# Tuning a nanobody against an archaeal thioredoxin

The target is a putative thioredoxin from Methanosphaera stadtmanae, and the sequence used here may be just one domain of it.

Target sequence: MVVLLEVFTSKNCPFCPKAIAAVEEAVKELGSQVEYKHYDVDEDVDKTMEYKIMSVPTIVVNGRVAFRDAPEPKRLISKIKRNMK

The binder is a nanobody, numbered sequentially along its chain rather than by an antibody scheme.

Starting design: EVQLVESGGGLVEAGGSLRLSCVASGLNLSHVPMAWFRQVPGQEREFVSHITWNGGTPYYADSVKGRFTISRDNAKNAMYLQMNELKPDDTAVYYCAAIEALLNPDGRIVLRKFWGQGTQVTVSS

The site spans three stretches of the target: S10 to F15, the partly helical V41 to M49, and the loop from K52 to V56. All structures and binding effects here are model predictions, and experiments might show something different.

Each variant is compared with the incumbent, the best design so far. Mutations always refer to the nanobody.

## CDR3 along the target's loops

The first variant pairs D106N with L111Y. D106 only grazes the target's F15, while L111 rests against its V41, I53 and M54 and shares a backbone hydrogen bond with M54. Would ordering this variant give us a better binder?

No, the prediction is a far worse one, with no reliable bound position. Tyrosine may be too bulky for the leucine's space, though the pair does not isolate that effect.

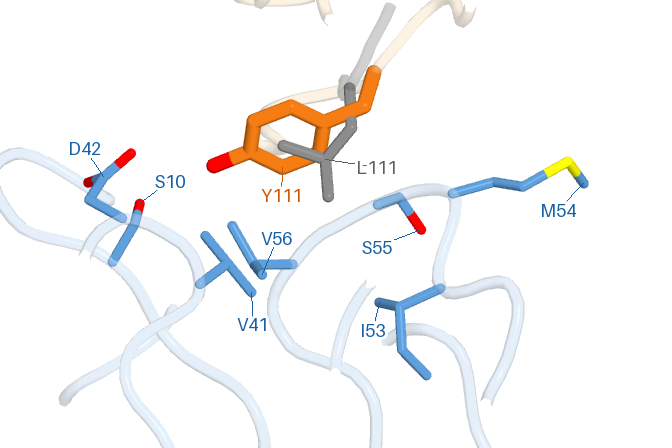
L111Y near the target's V41, I53 and M54, with the old side chain in gray, the new one in orange and target residues in blue. Each close-up shows one of several predicted models, with close polar atoms joined by dashes; the text follows the consensus of the predictions, so the two can differ.

L103 leans on the target's P14. What does L103F do to target engagement?

It probably weakens it, and the variant cannot be placed with confidence. Both side chains are hydrophobic, so the rigid ring's shape is a plausible culprit.

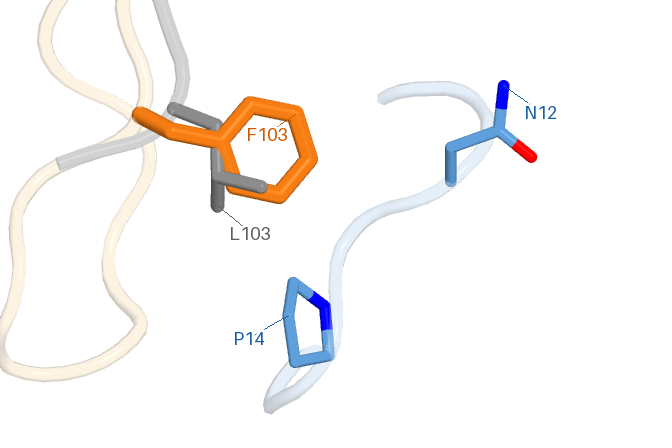
L103F beside the target's N12 and P14.

K113 lies against the target's M49 and hydrogen-bonds to the backbone of its I53. Is the K113H variant a tighter or a looser binder?

Tighter, the model predicts, so it becomes the incumbent. Histidine keeps both interactions and adds the target's T48 and K52, while the nanobody's A97 now meets M49. A compact polar ring likely fills this corner better than a flexible lysine.

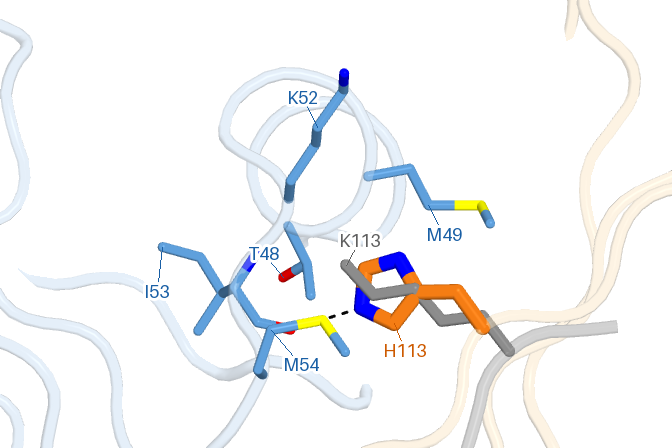
K113H among the target's T48, M49, K52 and I53.

## From the acidic patch to the C13 loop

T52D in CDR2 comes with D106I. T52 skims the target's D42 and E43, and D106 skims its F15. How does this variant stack up against the incumbent?

Far behind in predicted binding, with no dependable pose. An aspartate beside two acidic residues would invite repulsion, but D106I may contribute too.

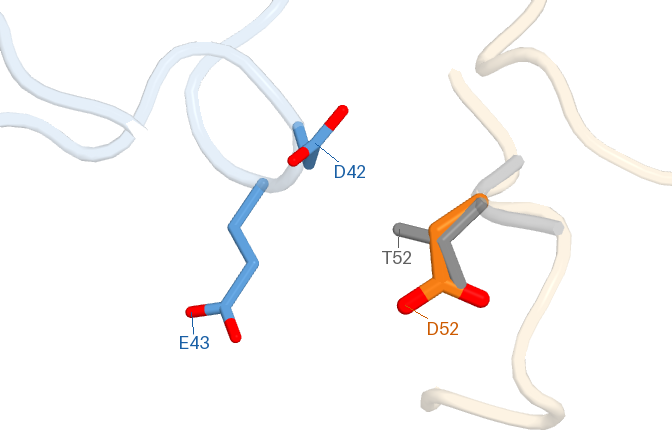
T52D next to the target's D42 and E43.

I109 contacts the target's C13 and V56, and its backbone hydrogen-bonds to that of V56. Does I109L improve binding, or is it a liability?

It is a predicted liability. Those contacts all survive, and the nanobody's R108 even gains a hydrogen bond to the target's S55, so contacts do not explain the loss. Perhaps isoleucine's branching close to the backbone better supports an extended strand.

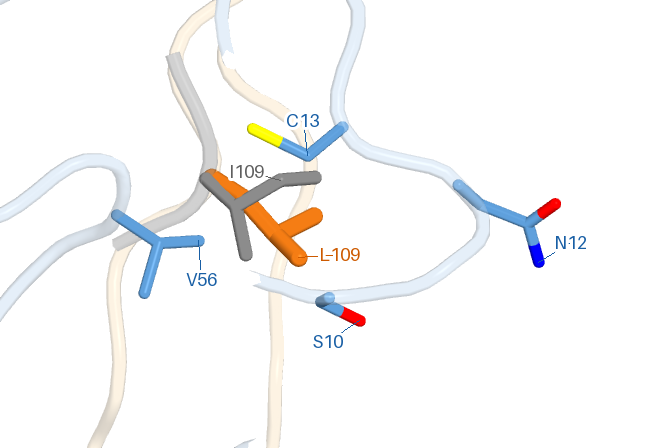
I109L near the target's C13 and V56.

In CDR1, P33 sits against the target's D42 and V45. Does P33F strengthen binding?

No, modelled binding gets weaker. Phenylalanine keeps D42 but loses V45, suggesting that a large ring cannot settle where the small one does.

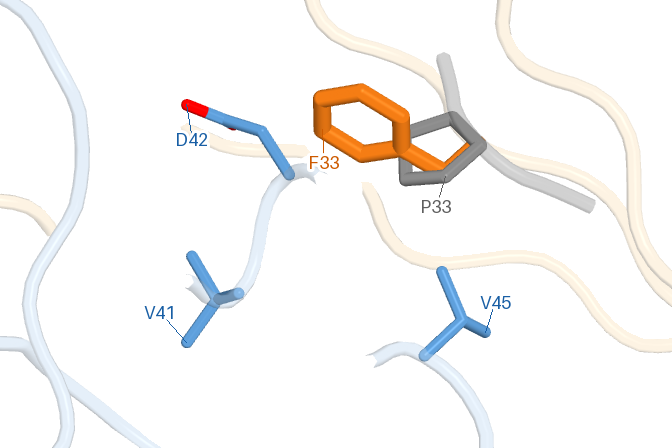
P33F by the target's V41, D42 and V45.

G107 brushes the target's P14 and F15. Would ordering G107V get us a better binder?

No, a much worse one is expected, even though valine makes firmer contact with P14. The loop may need glycine's backbone freedom, or may lack room for a branched side chain.

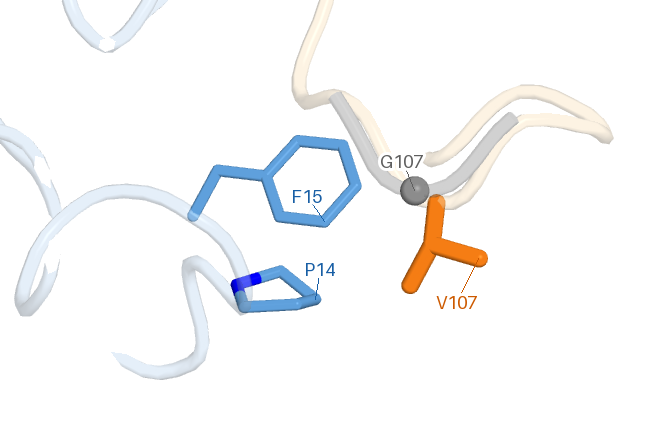
G107V beside the target's P14 and F15.

## The CDR3 strand beside M54

V110A, L111S and H113I arrive together. V110 lightly touches the target's M54 and S55, L111 lies on V41, I53 and M54, and H113 meets T48, M49, K52 and I53. What happens to engagement?

It probably becomes far weaker, and no convincing complex emerges. Serine gives up hydrophobic bulk and isoleucine cannot make histidine's side-chain hydrogen bond, but the blame cannot be apportioned.

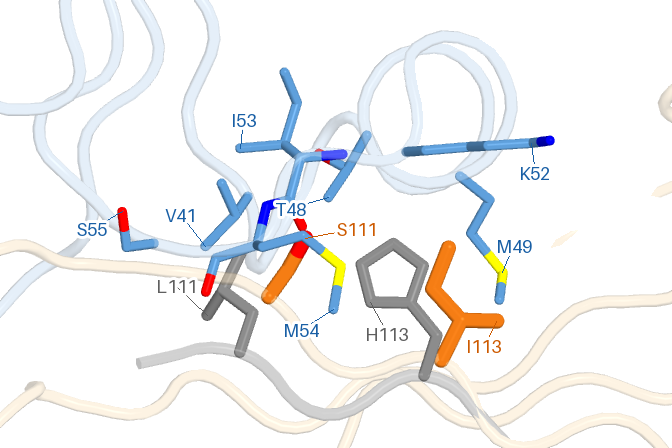
H113I and L111S, laid onto the earlier design's pose, near the target's V41, T48, M49, I53 and M54.

L111F changes only the leucine nestled against the target's V41, I53 and M54. Is this variant tighter or looser?

Much looser, by prediction. The ring keeps V41, M54 and the backbone bond, but trades I53 for S55 and V56, while the nanobody's L103 loses the target's P14. Hydrophobicity alone seems insufficient, and the ring may push the loop out of place.

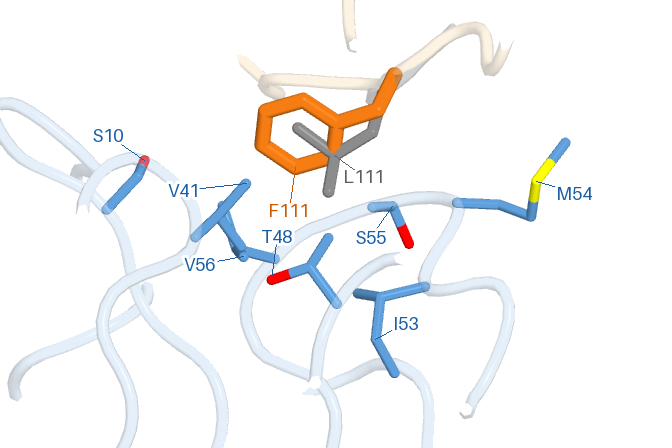
L111F among the target's V41, I53, M54, S55 and V56.

Next come G107S, I109N and L111E. G107 is just within reach of the target's P14 and F15, while I109 and L111 lie along its V56 and M54. How does the trio compare with the incumbent?

It is computed to fall far behind, without a trustworthy pose. Polar and charged groups are probably costly to bury on this hydrophobic surface, though none is tested alone here.

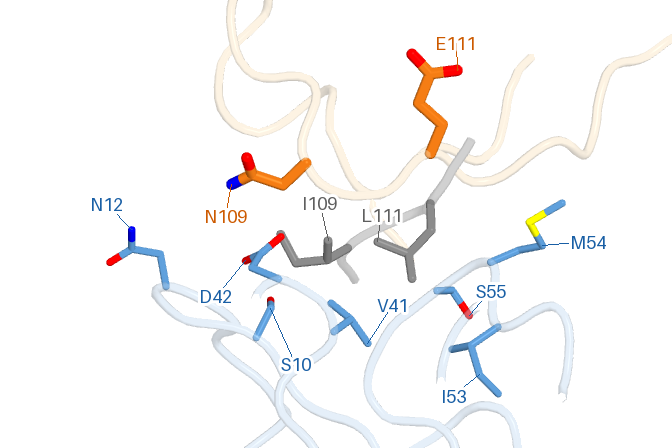
L111E and I109N near the target's S10, N12, V41, I53 and M54.

V32A joins R108S. V32 has no lasting target contact, whereas R108 lies against the target's F15. Is the pair an improvement or a liability?

A liability, according to the model. Serine hardly reaches F15, and a new hydrogen bond from the nanobody's W53 to the target's D42 does not compensate. Losing arginine's cover over the aromatic ring may matter, as may an indirect effect of V32A.

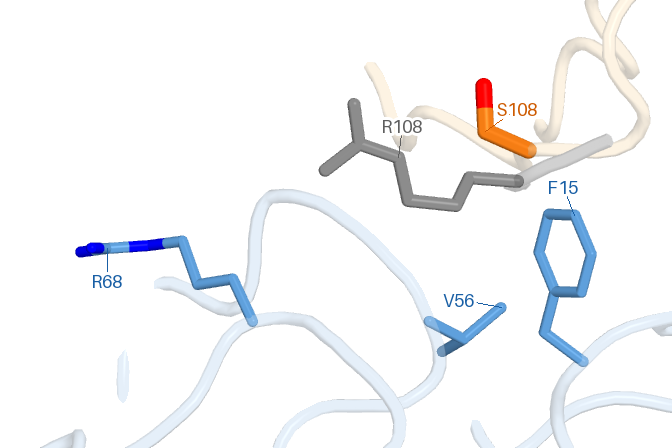
R108S near the target's F15, V56 and R68.

## Around D42, V41 and V45

A101 makes no steady contact with the target. Does A101Q strengthen binding?

Yes, predicted binding strengthens, and this is the new incumbent. Glutamine hydrogen-bonds to the target's S10 and D42. Its longer, neutral side chain apparently reaches polar partners that alanine leaves unused.

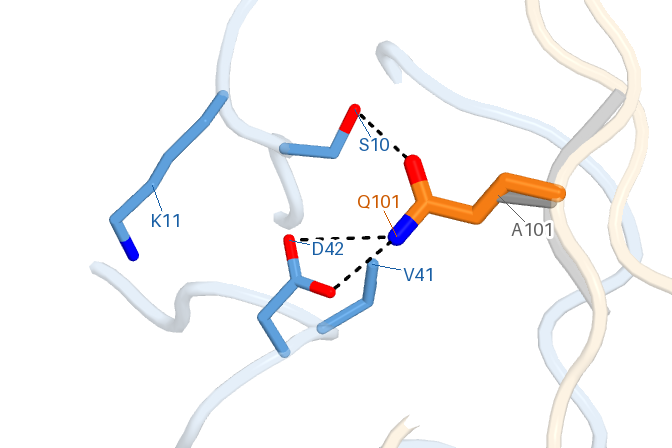
A101Q by the target's S10 and D42.

The nanobody's N54, in CDR2, now just grazes the target's K11. Would ordering N54A buy a better binder?

No, the model expects an equivalent one, and the incumbent stays. Alanine has no persistent contact, suggesting that the asparagine contributes little at this stage.

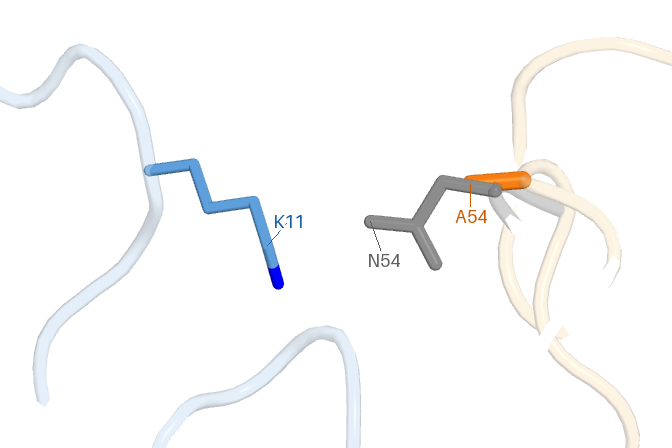
N54A near the target's K11.

P33G is combined with A97T. P33 rests on the target's D42 and V45, and A97 on its M49. What is the consequence for engagement?

Probably a large loss. Threonine still meets M49, but glycine loses steady contact with the target. Removing proline may both leave a gap and loosen CDR1, although A97T could share responsibility.

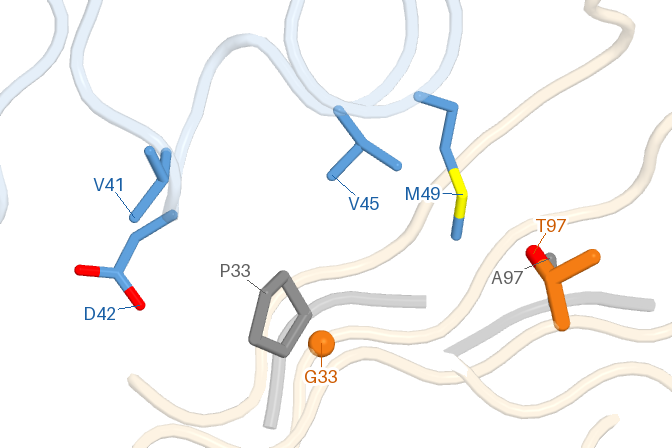
P33G and A97T near the target's D42, V45 and M49.

I99L comes with I109V. I99 touches the target's V45, T48 and M49, and I109 its C13 and V56. Does this variant bind more tightly or more loosely?

More tightly, the model says, and both mutations enter the incumbent. L99 keeps T48 and trades V45 and M49 for V41, while V109 preserves its predecessor's contacts and backbone bond. The nanobody's Q101 also gains V41, and its P33 loses D42. Valine branches near the backbone as isoleucine does, which fits the earlier reading of I109L, but either mutation could drive the gain.

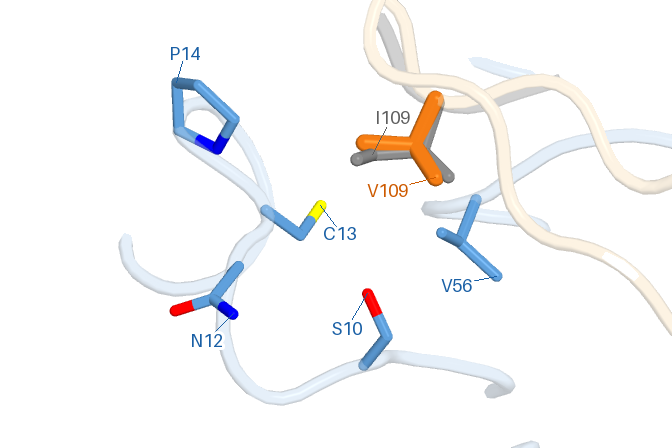
I109V near the target's C13 and V56.

L111R replaces a leucine that now touches the target's V41, I53, M54 and S55. How does it stack up?

Far behind in predicted binding, and the model finds no secure placement. A long, charged side chain likely suits neither the size nor the chemistry of this hollow.

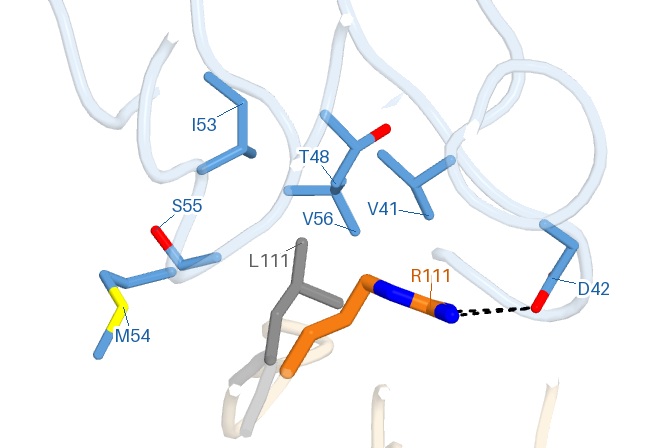
L111R among the target's V41, I53, M54 and S55.

H50K, A98Y and L99W are made at once. H50 contacts the target's V45 and hydrogen-bonds to the backbone of E43, A98 skims M49, and L99 sits on V41 and T48. Do they help binding or hurt it?

They are predicted to hurt it badly. Lysine keeps the hydrogen bond and forms a salt bridge with the target's D46 but loses V45. Tyrosine only skims M49, and tryptophan spreads over V41, D42, V45 and M49. Meanwhile, the nanobody's Q101 loses V41 and its L111 loses S55. The added bulk may distort CDR3 enough to outweigh the new contacts.

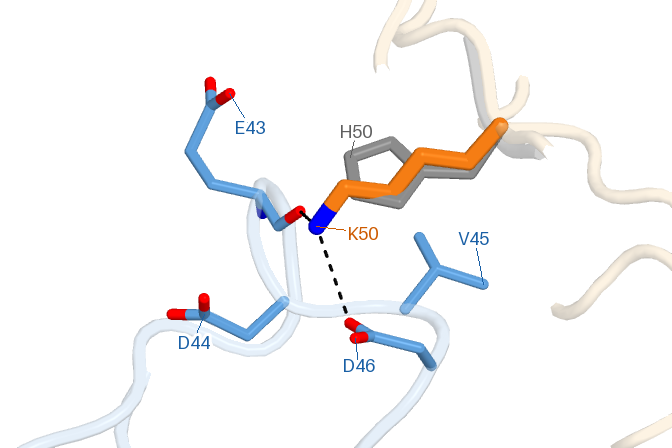
H50K beside the target's E43, V45 and D46.

P33T is joined by N104L and F114Y. P33 touches the target's V45, N104 has no stable contact, and F114 brushes M49. Does this combination strengthen binding?

Yes, computed binding strengthens, and all three are kept. T33 contacts both V45 and D42 and hydrogen-bonds to D42, while L104 and Y114 remain peripheral. The nanobody's T52 gains D42 and its L99 regains V45, though Q101 loses V41. Threonine's small size and hydroxyl offer a plausible explanation, but its effect is not isolated.

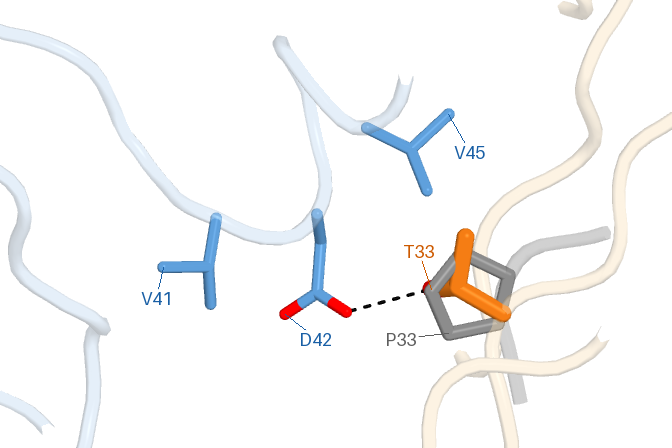
P33T by the target's V41, D42 and V45.

## What the target wants

The best design overall carries P33T, I99L, A101Q, N104L, I109V, K113H and F114Y. It is predicted to bind far better than the starting nanobody, with a confidently modelled interface.

Final design: EVQLVESGGGLVEAGGSLRLSCVASGLNLSHVTMAWFRQVPGQEREFVSHITWNGGTPYYADSVKGRFTISRDNAKNAMYLQMNELKPDDTAVYYCAALEQLLLPDGRVVLRHYWGQGTQVTVSS

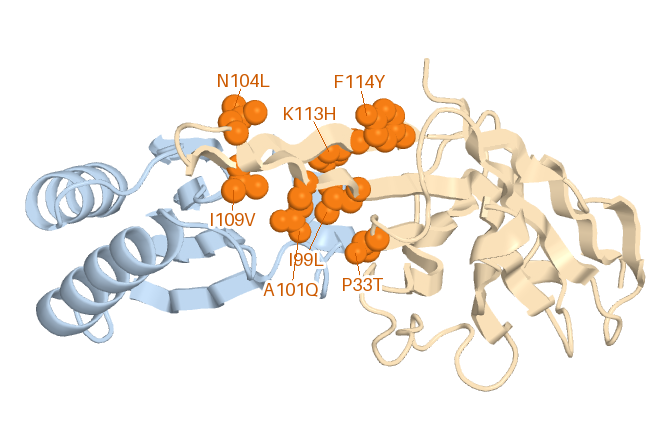
The final complex, with the target in pale blue, the binder in pale orange and side chains that differ from the start as orange spheres.

The predictions favor a CDR3 strand that pairs with the backbone of the target's M54 and V56. It calls for leucine at 111, valine or isoleucine at 109, and histidine at 113 beside the target's T48, M49 and K52. The nanobody's L103 covers the target's P14 and its L99 covers V41, V45 and T48, while its F37, A97 and W115 surround M49.

Around the target's D42, the predictions favor uncharged hydrogen-bond donors. The nanobody's Q101 has the clearest support, and its T33, H50 and W53 complete the modelled network.

They argue against aromatic or charged residues at 111, phenylalanine at 33 or 103, leucine at 109 and valine in place of G107. On evidence from combined mutations alone, they also discourage an acid at 52, glycine at 33, shortening R108 and crowding positions 98 and 99 with large rings.